Interviewer: The target is an SH3b domain-containing protein: MPISTATAQEAKLSVRGSGHPIPRFVTIKFEKANLRAGPGSEYPVLWQYRRLGLPVLVDAEFGVWRKVVDHEGTSGWMRGSLLGLKRNAFVTKGVIKIRAQDNQEARVIAVAERGALLDLETCPKQWCRVAHGDITGWVPRHSIWGIMDGEVIN

The starting minibinder is: MRRYRSGKQIVEEFRLPGGITIMIIWAPGSDDESPPLSPEALEASLEILREGENRDPFKALEYLIDRLSARQLREVLEEFERELARR

The two are predicted to dock like this:
């Protein structure tokens, strides 16, 4: 009966939709990406995102469709092919300070203003390491959109 | 000041006394609605950088970062660099 055990495991994985956790952060892979009222091409477009790399939170799946929430709380459905597993941090308000080390006394080496996208490299605890071009530094995890409460990225 | 594009974003690099560099990362079309600094506020901000120059320039810079919008910070840093060039 070893075949039934392996078959059950494989069937479980194939039934789990994408196989990725929900909720999860993903990024928009295209310069333009439609947000629809429902999980299908027949549903009206509510919004069009125009920011390559924008992080959105997937909180449901249906076939190839993903229900996403953006940094403003707007929600709708997108084709999964518009989304990638890359992790980015998005600055939603004010300026954020990017520091040389992961503490409040570290020198500020850059600031990123509202609307900036940064590569999200690690978030081991209360600080996340971010990068853009030649800049690599640390920001408090709560200062960015793109990381879930309690999530660890090594 | 150096300004260059990094992907779809702009990086502005400012060089300050003591070998200090600070960068501002921003995206075109992400409008900062903050008003320009008044002449009085600009002068007060420049004075903070002047006083910090020989004491703690990182703390002076961080003080301004905490109180100014990115647009306003850029305005101060551009004027400070012009002032340094005139010395």

All structures and binding effects here are computed rather than measured. What does the binder swap I25F do?

Designer: It is expected to reduce affinity sharply. I25, on the binder's third strand, forms backbone hydrogen bonds with target V111 and E113, while its side chain rests against A112, H132 and I135. Phenylalanine keeps these contacts and also reaches target I98, A110 and L118. The ring may crowd the site, since binder S6 and Q9 lose contacts too. The starting design remains the template.

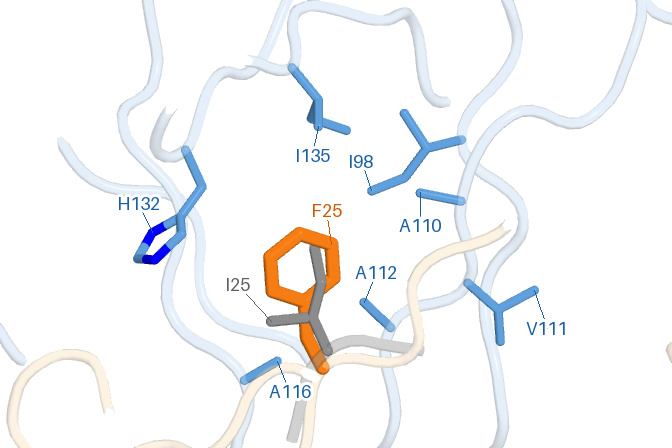
I25F, with the old side chain gray, the new one orange, and target residues including A112, H132 and I135 blue. The close-ups each come from a single predicted structure, whose polar contacts are dashed; the description keeps to bonds found in a majority of the models.

Interviewer: What about E33Q?

Designer: Predicted affinity is essentially unchanged, so the template stays. This loop glutamate only grazes target R114, and glutamine has no lasting contact, suggesting that the charge contributes little.

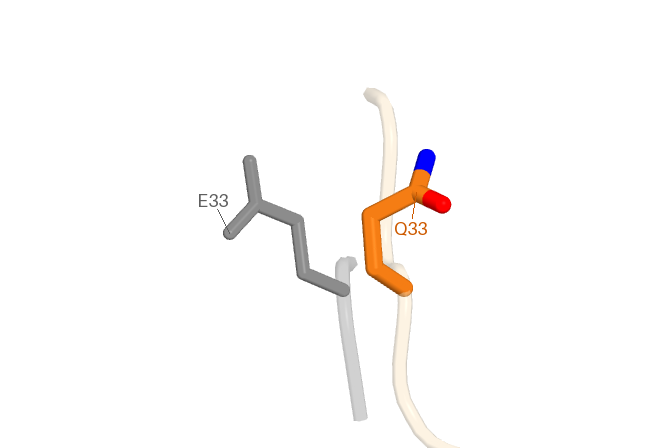
E33Q, with no target residue close enough to be drawn.

Interviewer: And S30D?

Designer: That swap is expected to reduce affinity and is dropped. The loop serine brushes target R114 and G115, whereas aspartate brushes E113 and R114. A negative charge near E113 may be unfavorable, though such faint contacts leave the cause uncertain.

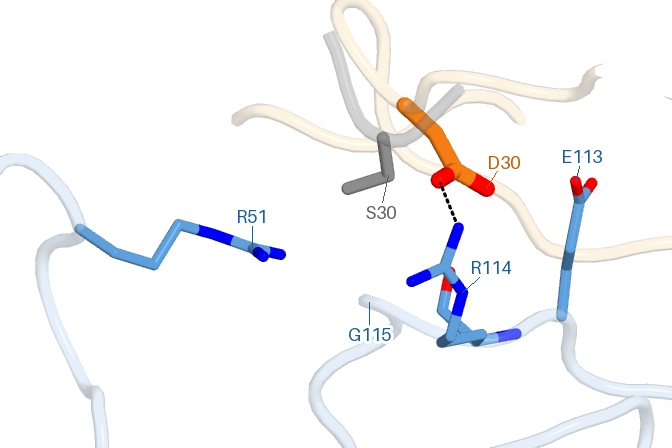
S30D beside target R51, E113, R114 and G115.

Interviewer: How does K8N+I22L fare?

Designer: The pair is expected to enhance affinity and becomes the template. In a binder loop, N8 gives up the lysine's salt bridge to target E31. On the third strand, L22 keeps target A110 but loses V108 and I109 in this model. These losses don't explain the gain, and neither swap can be credited alone.

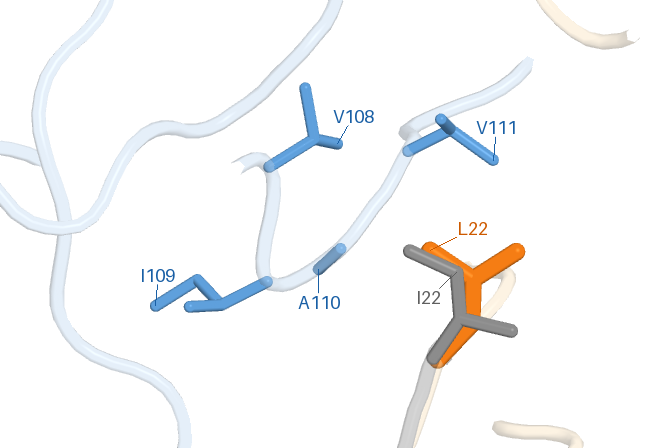
I22L beside target V108, I109, A110 and V111.

Interviewer: What happens with D56Q+F58Y?

Designer: Affinity is expected to hold steady, and neither swap is kept. Binder position 56 makes no stable contact with either side chain. On the second helix, tyrosine lies against target R107 as phenylalanine does, so its hydroxyl seems to add little.

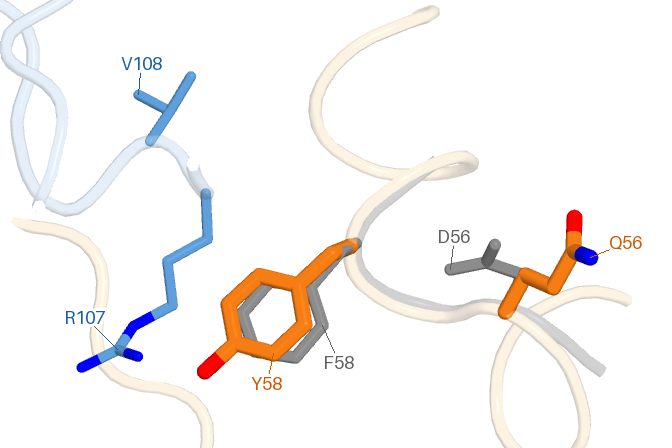
D56Q+F58Y with target R107 and V108.

Interviewer: And A27Q+F58D?

Designer: Enhanced affinity is expected, making this the new template. Loop residue A27 hardly reaches the target, but glutamine hydrogen-bonds to R51, E113 and the backbone of R114. Binder D58 stays against target R107 and adds a salt bridge to it. Elsewhere, binder Y4 and S30 gain hydrogen bonds, while R74 loses its salt bridge to target E113. Both swaps plausibly suit their charged surroundings, but their effects can't be separated.

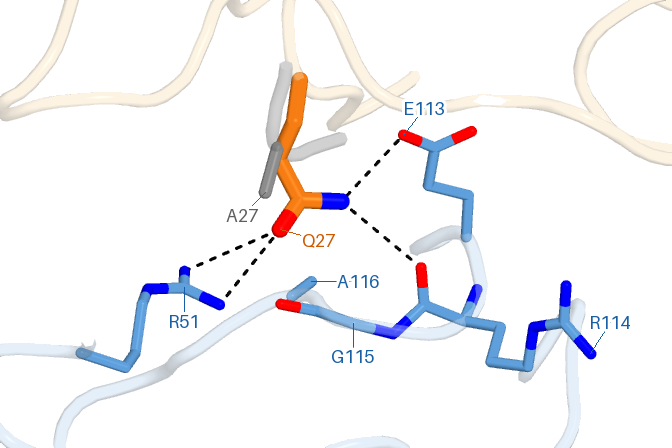
A27Q among target R51, E113, R114 and G115.

Interviewer: What does I20K+E33I do?

Designer: It leaves predicted affinity about level, and the template stands. Binder K20 reaches target R107, which isoleucine does not, while I33 loses a glancing contact with target R114. Binder D31 gains a salt bridge to R114 as D58 loses its own to R107, so the changes may cancel.

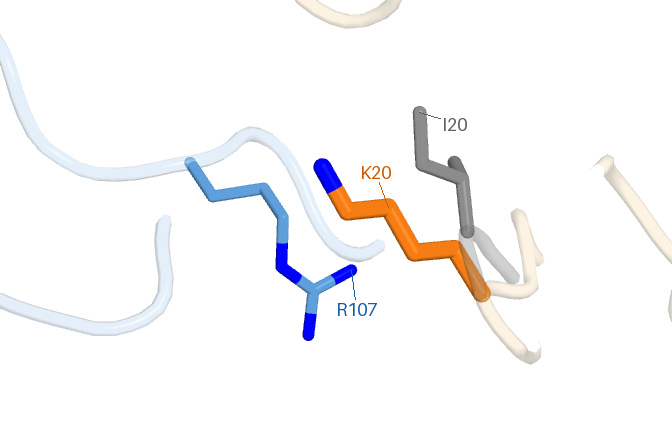
I20K beside target R107.

Interviewer: How about A70E?

Designer: A large reduction in affinity is expected, so alanine stays. It sits on the binder's third helix against target E113. Glutamate additionally reaches target G94 and V95, but probably brings too much bulk and a like charge beside E113. Binder S30 also loses its hydrogen bond to that residue.

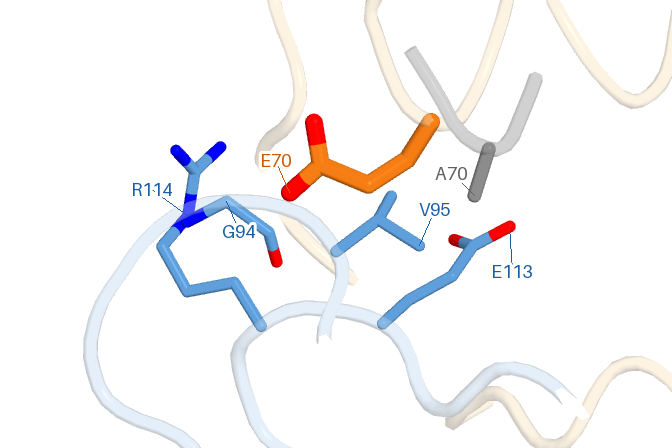
A70E near target G94, V95 and E113.

Interviewer: What comes of L22F+A70M?

Designer: This mutant is expected to reduce affinity and is set aside. F22 adds contacts with target I109 and V111, and M70 with V95 and V111. Meanwhile, binder Y4, S6 and Q9 lose contacts at target D134 and H132. The larger side chains may shift the binder, though either swap could be responsible.

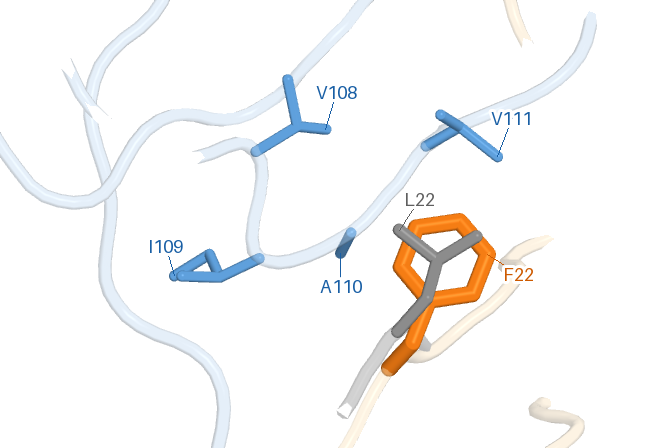
L22F beside target V108, I109, A110 and V111.

Interviewer: And M23L?

Designer: Expected affinity falls, so methionine is retained. Leucine preserves the third strand's backbone bonds to target I109 and V111 and still meets A110 and I135. However, binder Y4 and Q27 lose hydrogen bonds. Perhaps a branched side chain fits less comfortably than flexible methionine.

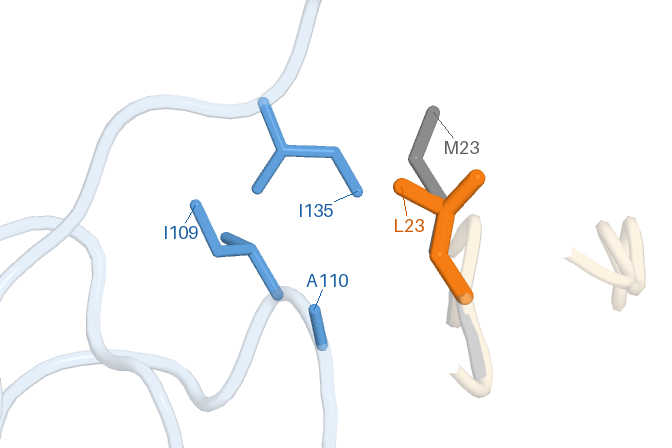
M23L with target I109, A110 and I135.

Interviewer: Where does I25M+W26N land?

Designer: Far below the template in predicted affinity, so neither swap carries forward. M25 keeps isoleucine's contacts and adds target L118, and N26 still touches target E113. Binder Q27 and S30 lose hydrogen bonds to E113, although R74 regains its salt bridge. Losing isoleucine's strand-favoring shape or tryptophan's broad surface could be the cause.

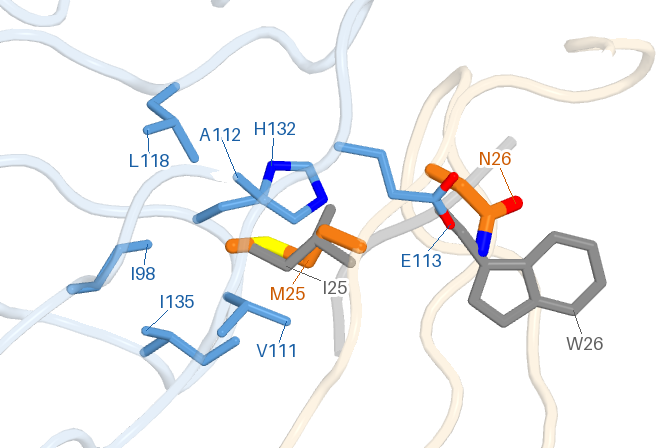
I25M+W26N among target V111, A112, E113, L118, H132 and I135.

Interviewer: What is the effect of E62L?

Designer: It is expected to reduce affinity and isn't kept. From the binder's second helix, glutamate forms salt bridges with target K97 and R99 and touches V108. Leucine retains only V108, which suggests that charge pairing matters at this basic patch.

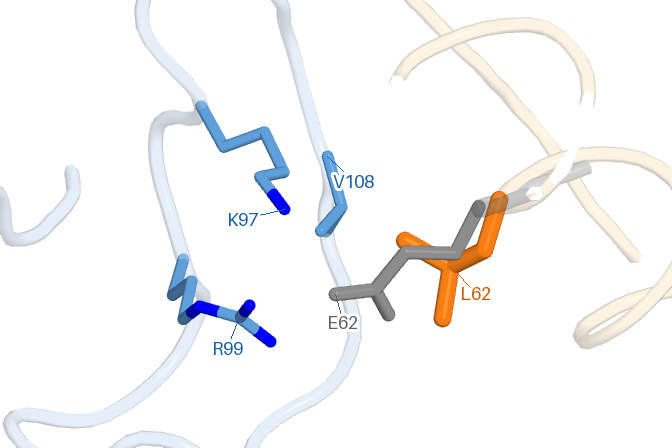
E62L beside target K97, R99 and V108.

Interviewer: How does S6V compare?

Designer: Valine is expected to enhance affinity and joins the template. On the first strand, it stays against target H132 but gives up serine's hydrogen bonds there, while binder Q27 gains one to the backbone of target G115. Valine favors strands and may offer the histidine ring a better nonpolar surface.

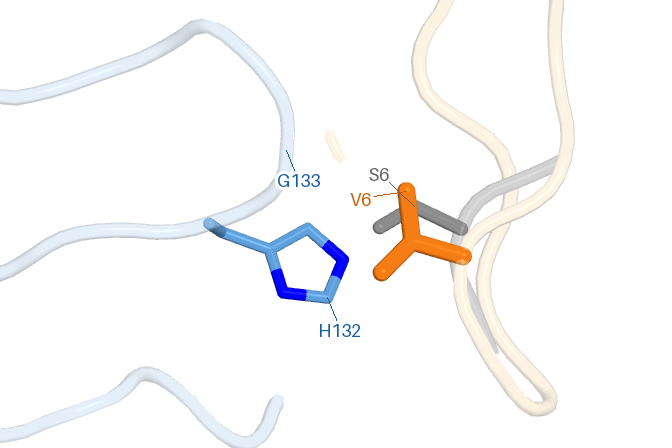
S6V beside target H132 and G133.

Interviewer: And Q9N?

Designer: Predicted affinity drops steeply, so glutamine stays. From the second strand, it hydrogen-bonds to target R51, H132 and the backbone of L117. Asparagine, a carbon shorter, loses the R51 bond and the packing against L117, so reach appears important. Binder Y4 and V11 also lose contacts with target D134 and I135.

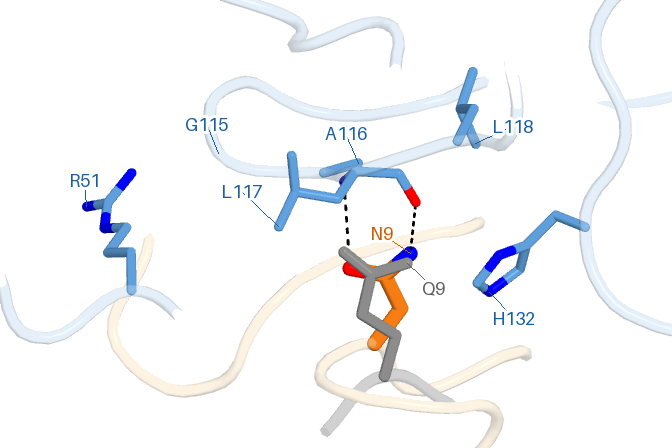
Q9N among target R51, A116, L117 and H132.

Interviewer: What about M23Q?

Designer: Reduced affinity is expected, leaving the template unchanged. Glutamine keeps the backbone pairing and the contact with target I135 but loses A110, and binder Y4 and V11 again lose contacts. A polar amide probably suits this nonpolar patch less well than methionine.

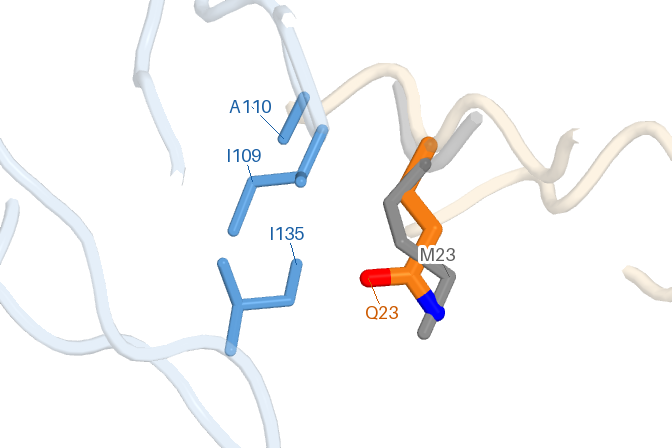
M23Q with target I109, A110 and I135.

Interviewer: What happens with Q9N+M23L?

Designer: Together they are expected to reduce affinity greatly and are not adopted. N9 again misses target R51, while L23 keeps methionine's contacts. Each swap lowers predicted affinity alone, and there is no sign that one compensates for the other.

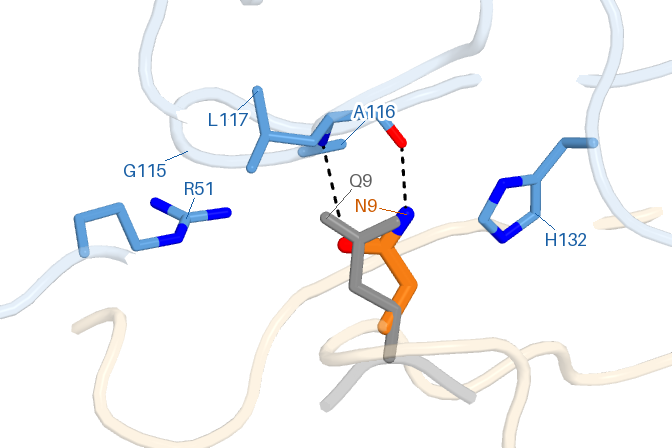
Q9N beside target R51, G115, A116, L117 and H132.

Interviewer: And V6Y+Q9I?

Designer: Much lower affinity is expected, so the template holds. Y6 touches target G133 as well as H132. I9 keeps only a contact with H132, losing glutamine's hydrogen bonds. That loss fits the Q9N result, although the tyrosine may contribute too.

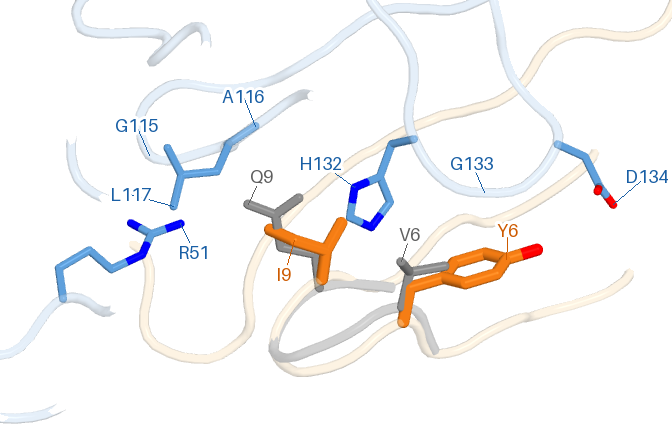
V6Y+Q9I among target R51, L117, H132 and G133.

Interviewer: Which design comes out best overall?

Designer: The one carrying S6V+K8N+I22L+A27Q+F58D. It is expected to have much higher affinity than the start, and its interface is predicted with confidence.

Its sequence is: MRRYRVGNQIVEEFRLPGGITLMIIWQPGSDDESPPLSPEALEASLEILREGENRDPDKALEYLIDRLSARQLREVLEEFERELARR

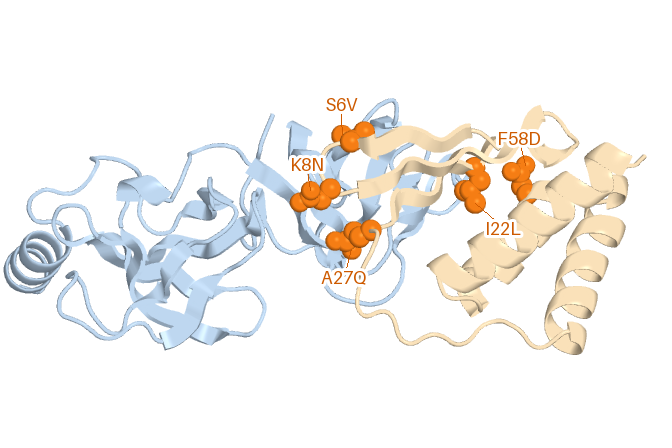
The final complex, with the target pale blue, the binder pale orange, and side chains that differ from the start as orange spheres.

Interviewer: What does this target want from a binder?

Designer: The predictions favor a binder strand that pairs with the backbone of target I109, V111 and E113. Its side chains should be nonpolar and closely fitted, with methionine at 23 against target A110 and I135, and isoleucine at 25 against A112, H132 and I135. Nearby, valine is preferred over serine at binder position 6.

Around that core, they favor polar groups with enough reach. Binder Q9 links target R51, L117 and H132, and binder E62 pairs with target K97 and R99. Glutamine at 27 and aspartate at 58 also find complementary partners, though they are supported only as a pair. Binder position 70, beside target E113, appears best kept small.

The predictions disfavor adding acidic groups near target E113, putting phenylalanine at binder position 25, shortening Q9, removing the charge at 62, or replacing M23 with leucine or glutamine. Several bulkier mutants touch more of the target yet have lower predicted affinity, so a swap is best judged by its fit and by the neighboring contacts it preserves.